# Design review: a minibinder for a Stackebrandtia polyketide cyclase family protein

The target was a polyketide cyclase / dehydrase and lipid transport protein from Stackebrandtia.

Target sequence: MTQLDLILETYVHATSESVAGAVSEPGFARELWPLWSVVVSEDRGPLGVRWLLDDARYSGSTEVWVEAVASDACVLHTFVRVDRRGGSVSAWRRRRVRDRMVKTLWRFKDDVEGRVAHSGG

Starting binder: MSKFEELRAIGEELAKELLNDPDFNEYIVRFKLPDDDGDELAEYVVVVVYSRSRDRASVHVYKLQ

Here is the predicted structure of the unmutated complex.
Amino acid sequence: MTQLDLILETYVHATSESVAGAVSEPGFARELWPLWSVVVSEDRGPLGVRWLLDDARYSGSTEVWVEAVASDACVLHTFVRVDRRGGSVSAWRRRRVRDRMVKTLWRFKDDVEGRVAHSGG
Amino acid sequence: MSKFEELRAIGEELAKELLNDPDFNEYIVRFKLPDDDGDELAEYVVVVVYSRSRDRASVHVYKLQ
Repeated sequence: MTQLDLILETYVHATSESVAGAVSEPGFARELWPLWSVVVSEDRGPLGVRWLLDDARYSGSTEVWVEAVASDACVLHTFVRVDRRGGSVSAWRRRRVRDRMVKTLWRFKDDVEGRVAHSGG
Repeated sequence: MSKFEELRAIGEELAKELLNDPDFNEYIVRFKLPDDDGDELAEYVVVVVYSRSRDRASVHVYKLQ
């Protein structure tokens, strides 16, 4: 039973290798979840990354999974499963976290697609 | 009509909806459909993505292996 449970899908017109490399960059999780200090729990290489969150106010996990749908296209799956210690997560907090993630993932998509365009260019 | 043609037509209808919905930049929809000659289901992904530079949506259809 998870208080905050989010699943987002993001289409990225780039190779799974490019996407997996980008999600492994140190700033990726920091921008996606600025309220939390997550720590990598599993680097799955081309498949993605899993993180743990264990601090005074929150516990849980986050993950990205890179699904190749073609040689040059992926769907990036982003998961959040987080509980607030000693309380609950309000609908407003959930919406703010979700909206931040949507915006950040869209910028990530644009950035990765721009790198591929320049390198092939 | 092939599965790709049918799914592309669905994608084009979704593209019309996307252009009228300012809160969304893309739709990603999955279908499990029978393969041509058997009972085996194949998974397809239809992606409809808005391009702000072109002010229109694009449709992509993928068959997963």

All structures and binding outcomes here were computed rather than measured, so each effect is a prediction.

## Round 1: arginine 30 to phenylalanine

Arg30, on the binder's first strand, formed salt bridges with target Glu9 and Glu67 and a hydrogen bond with target His77. With phenylalanine, the design ranked worse than the starting binder, which remained the reference.

The ring lay against target Val75 and His77, but the salt bridges were gone and binder Glu43 sat near the like-charged target Glu67. The added packing, including binder Val45 against target Val69, apparently could not replace the charge pairing.

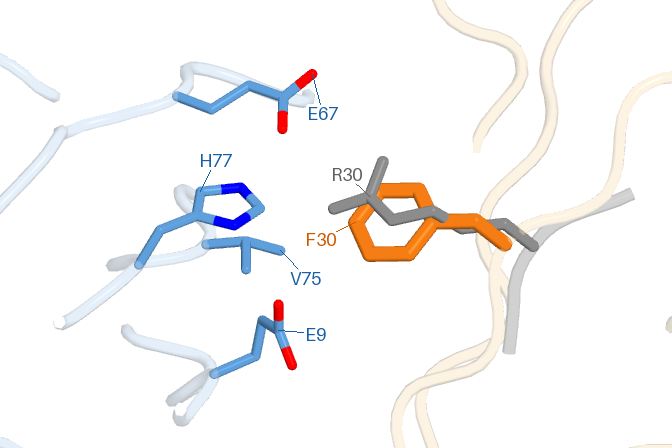
Arginine 30 to phenylalanine, with the old side chain gray, the new one orange, and target Glu9, Glu67, Val75 and His77 blue. In every panel, a dashed line is a polar contact in that particular model; the text follows the consensus of the predictions, so the two can differ.

## Round 2: arginine 52 to lysine

Arg52, in a binder loop, had no consistent contact with the target. Lysine left predicted affinity essentially unchanged and was not kept. It found no partner either, as might be expected of a swap that preserved the charge.

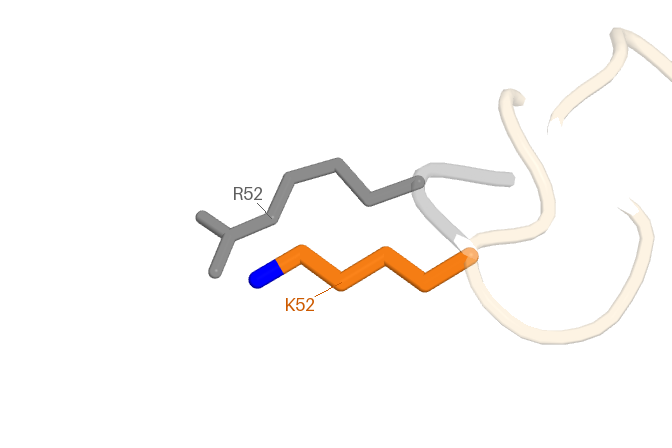
Arginine 52 to lysine, with no target residue close enough to draw.

## Round 3: glutamate 26 to asparagine

On the binder's first strand, Glu26 hydrogen-bonded to the backbone of target Tyr11 and rested against target Trp106. Predicted affinity increased with asparagine, and this variant became the reference.

Asn26 kept those contacts and added a hydrogen bond to the backbone of target Glu9. Binder Val49 also reached target Trp106, while binder Ile28 lost touch with target Thr10. An amide can donate as well as accept hydrogen bonds, which probably suited the target strand's backbone. Removing a negative charge near Glu9 may also have helped.

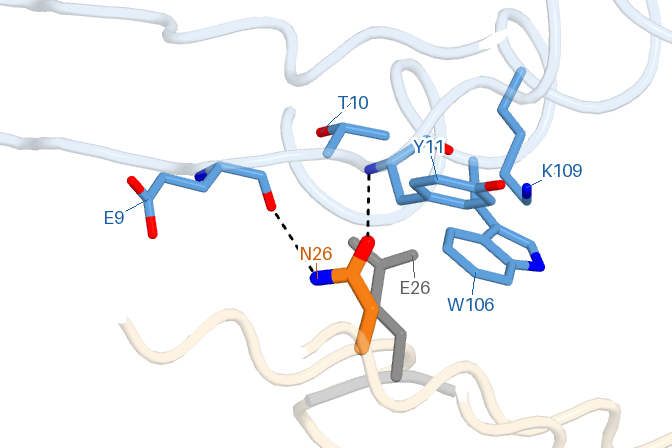
Glutamate 26 to asparagine, beside target Glu9, Thr10, Tyr11, Trp106 and Lys109.

## Round 4: arginine 8 to histidine

Arg8 lay in the binder's first helix and made no lasting contact with the target. The histidine variant ranked better and was adopted as the reference. His8 did not engage the target either, so the contacts left this gain unexplained.

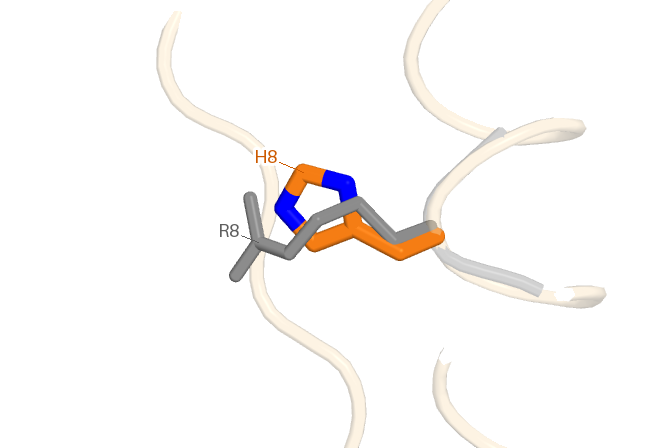
Arginine 8 to histidine, with no target residue in drawing range.

## Round 5: valine 45 to isoleucine

Val45, on the binder's second strand, only grazed target Val69. Isoleucine decreased predicted affinity and was dropped.

Ile45 met Val69 more fully, but binder Ile28 came away from target Tyr11. Binder Asp23 also lost contacts it had by then acquired in the reference: a salt bridge with target Arg95 and a backbone hydrogen bond to target Arg98. The extra bulk may have shifted how the binder sat.

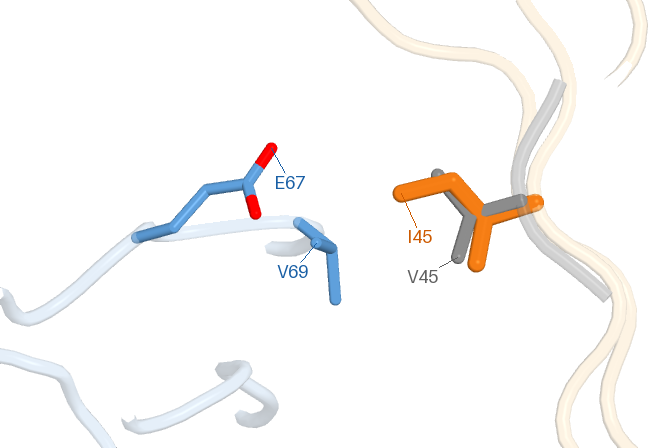
Valine 45 to isoleucine, near target Glu67 and Val69.

## Round 6: isoleucine 10 to valine

Ile10, in the binder's first helix, had no regular partner on the target. Shortening it to valine gave about the same rank, and the reference stood.

Val10 also stayed out of contact. The backbone hydrogen bond between binder Asp23 and target Arg98 disappeared, suggesting that this bond alone mattered little.

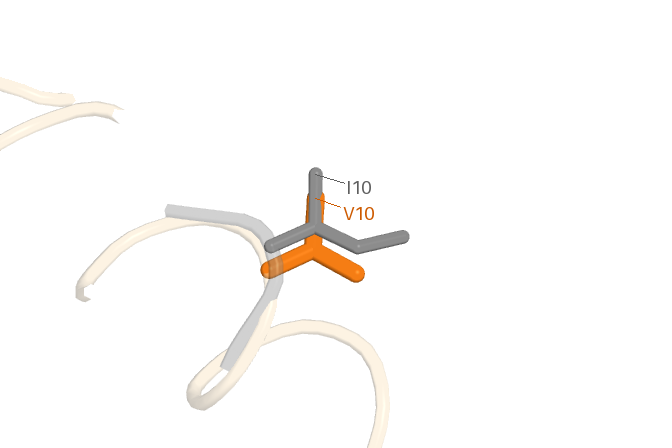
Isoleucine 10 to valine, with no target residue near enough to show.

## Round 7: arginine 54 to glycine

The binder's loop residue Arg54 made no persistent target contact. Glycine ranked worse, so arginine stayed.

Gly54 gained no contact itself. Binder Arg52 formed a salt bridge with target Asp110, but binder Asp23 lost its bond to target Arg98, and binder Ile28 left target Tyr11. Glycine's flexibility may have loosened the loop and altered the fit indirectly.

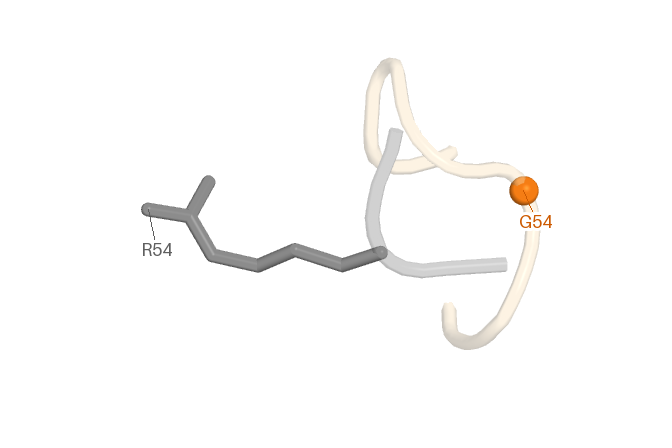
Arginine 54 to glycine, with the old binder overlaid on the new pose and no target residue close enough to draw.

## Round 8: valine 47 to phenylalanine

Val47, on the binder's second strand, sat against target Tyr11. Predicted affinity decreased sharply with phenylalanine, which was rejected.

The variant could not be placed reliably on the target, leaving its contacts unknown. Most likely the space beside Tyr11 was too small for an aromatic ring.

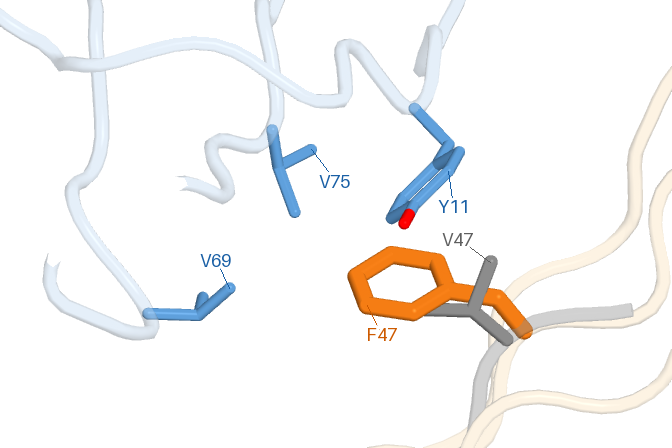
Valine 47 to phenylalanine, with target Tyr11, Val69 and Val75.

## Round 9: leucine 64 to tryptophan

Leu64, in the loop at the binder's C-terminus, made nonpolar contact with target Val69. The tryptophan variant ranked far worse and was discarded.

Trp64 still touched Val69, but binder Asp23 lost its links to target Arg95 and Arg98. The bulky indole may have tilted the binder, although the contacts did not fully explain so large a decline.

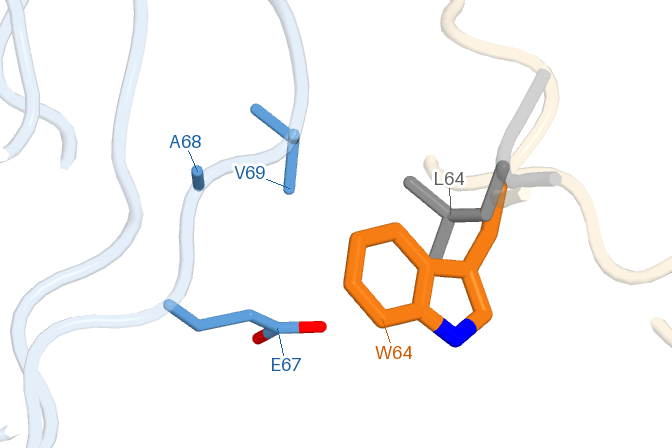
Leucine 64 to tryptophan, next to target Glu67, Ala68 and Val69.

## Round 10: asparagine 25 to glutamate

Asn25, in the loop before the binder's first strand, leaned on Trp106 in a target helix. Glutamate decreased predicted affinity, leaving the reference in place.

Glu25 kept the Trp106 contact, while binder Asp23 again parted from target Arg95 and Arg98. A carboxylate is costly to shield from water against an aromatic ring, and it may also have disturbed an already acidic loop.

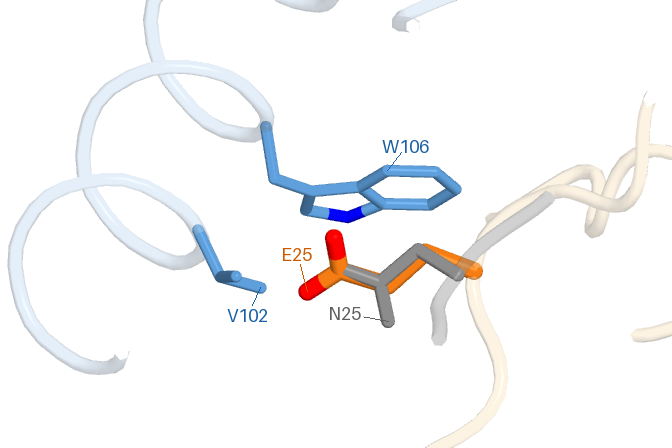
Asparagine 25 to glutamate, with target Val102 and Trp106.

## Round 11: tyrosine 62 to arginine

From the binder's third strand, Tyr62 hydrogen-bonded to target Tyr11 and nestled among that residue and target Val69, Ala70 and Ala73. Arginine ranked far worse and was not carried forward.

No dependable bound arrangement emerged. A flexible, charged side chain was probably a poor substitute for a ring in this largely nonpolar patch.

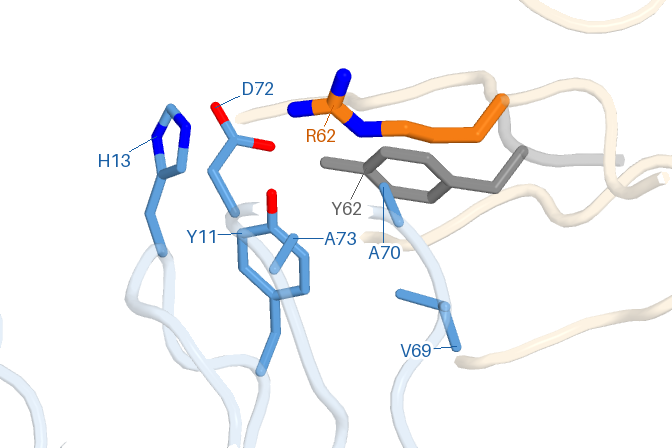
Tyrosine 62 to arginine, among target Tyr11, His13, Val69, Ala70, Asp72 and Ala73.

## Round 12: valine 47 to alanine

Binder Val47, which touched target Tyr11, was this time trimmed to alanine. Predicted affinity held about level, and the reference kept valine.

Ala47 still reached Tyr11, and only the backbone hydrogen bond between binder Asp23 and target Arg98 was lost. Together with round 8, this suggested that the position tolerated a smaller side chain far more readily than a much larger one.

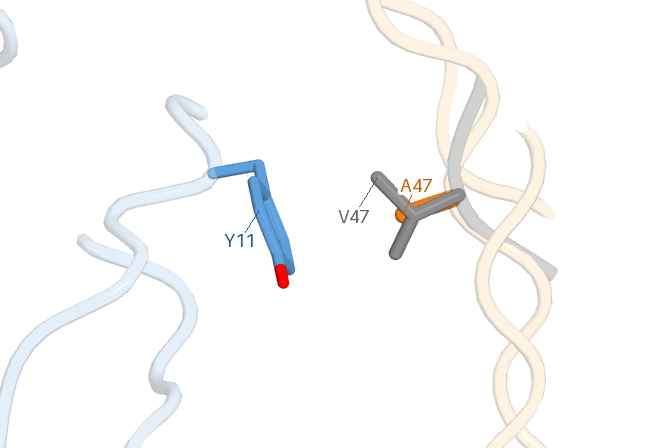
Valine 47 to alanine, beside target Tyr11.

## Round 13: tyrosine 50 to lysine

Tyr50, on the binder's second strand, made only glancing contact with target Trp106. With lysine the design ranked better and became the reference.

Lys50 settled against Trp106, while binder Asn26 gave up its contact with that ring. Lysine's flexible hydrocarbon stem may have fitted the indole better than the rigid tyrosine did. Its positive charge could also have favored the aromatic face, though the model showed only packing.

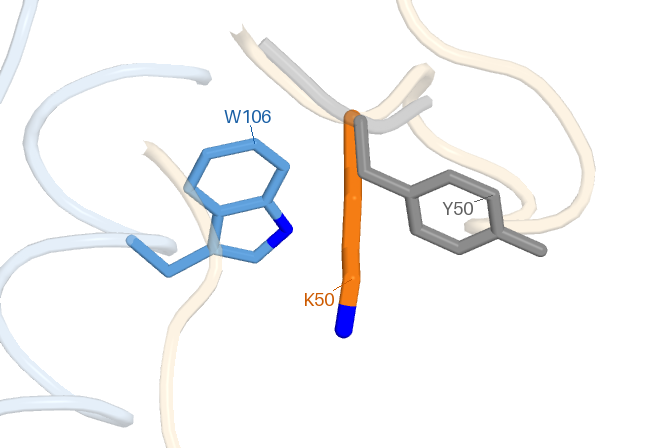
Tyrosine 50 to lysine, with target Trp106.

## Round 14: tyrosine 62 to phenylalanine

This substitution removed the hydroxyl from binder Tyr62, which hydrogen-bonded to target Tyr11 and contacted target Val69, Ala70 and Ala73. The rank hardly moved, and tyrosine was retained.

Phe62 lost the hydrogen bond but preserved the packing, including that with Tyr11. Set beside the arginine result, this pointed to the ring as the important feature.

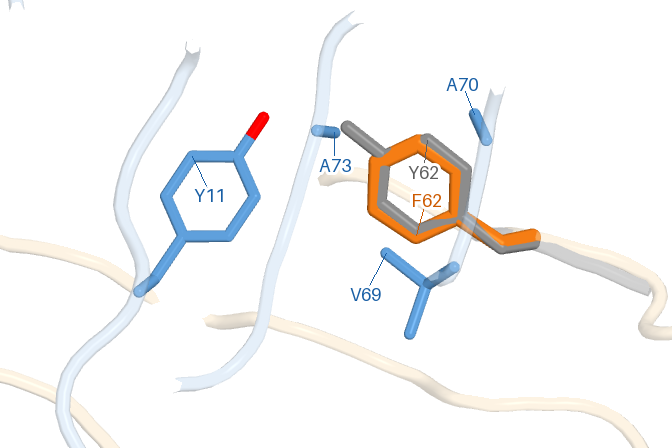
Tyrosine 62 to phenylalanine, among target Tyr11, Val69, Ala70 and Ala73.

## Round 15: arginine 30 to glutamate

In the reference, binder Arg30 still formed salt bridges with target Glu9 and Glu67. Reversing its charge greatly decreased predicted affinity, and the substitution was rejected.

The modeled complex was too uncertain to interpret. Glutamate was presumably repelled by the target's acidic residues, which would explain why it cost more than neutral phenylalanine had in round 1.

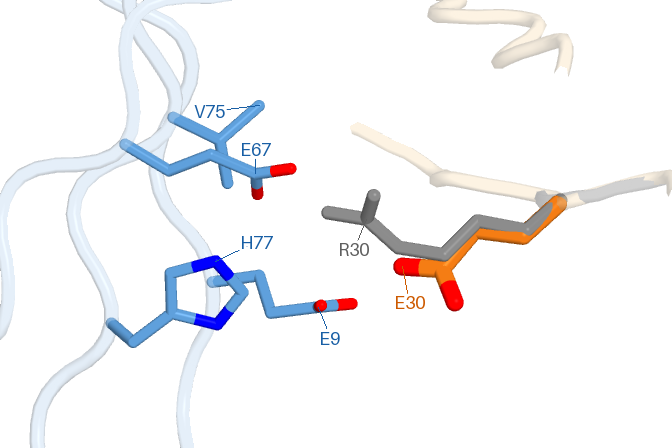
Arginine 30 to glutamate, with the variant overlaid on the earlier design's pose, near target Glu9, Glu67, Val75 and His77.

## Round 16: serine 51 to lysine

Ser51, in a binder loop, just brushed target Trp106. Lysine made no appreciable difference to predicted affinity and was not adopted. Unlike its neighbor Lys50, Lys51 formed no stable target contact, suggesting that extra positive charge in this region was not enough by itself.

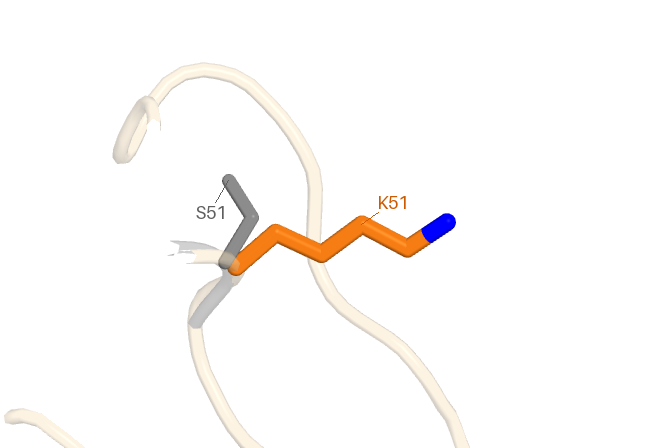
Serine 51 to lysine, with no target residue within drawing distance.

## The final design and what the predictions favored

The best design was the reference from round 13, combining glutamate 26 to asparagine, arginine 8 to histidine and tyrosine 50 to lysine. It ranked far better than the starting binder, and its interface was predicted with confidence.

Final binder: MSKFEELHAIGEELAKELLNDPDFNNYIVRFKLPDDDGDELAEYVVVVVKSRSRDRASVHVYKLQ

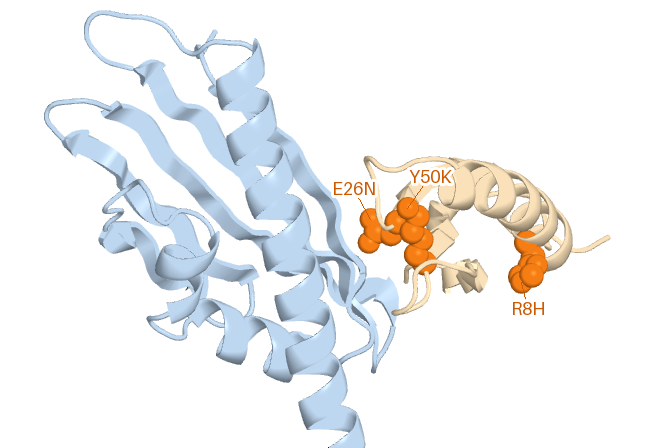
The whole final complex, with the target pale blue, the binder pale orange and the side chains that differ from the start as orange spheres.

The predictions favored a close-fitting, mostly nonpolar surface around target Tyr11, supplied by binder Ile28, Val47, Val49, His60 and Tyr62. Binder position 62 did best with an aromatic ring, with or without a hydroxyl, and position 47 with a small side chain. Beside target Val69, binder Val45 and Leu64 were preferred to the larger residues tried.

Around that core, the favored binder had arginine at 30 to pair with target Glu9 and Glu67, and asparagine at 26 to bond with the target backbone at Glu9 and Tyr11. Target Trp106 was best met by binder Val49, Lys50 and a neutral Asn25. Salt bridges from binder Asp23 to target Arg95 and from binder Arg52 to target Asp110 completed the interface. Losing the former repeatedly accompanied a worse rank, though neither bridge was tested in isolation.

The predictions argued most strongly against large rings at binder positions 47 and 64, arginine at 62 and an acid at 30. They also disfavored phenylalanine at 30, glutamate at 25, isoleucine at 45 and glycine at 54.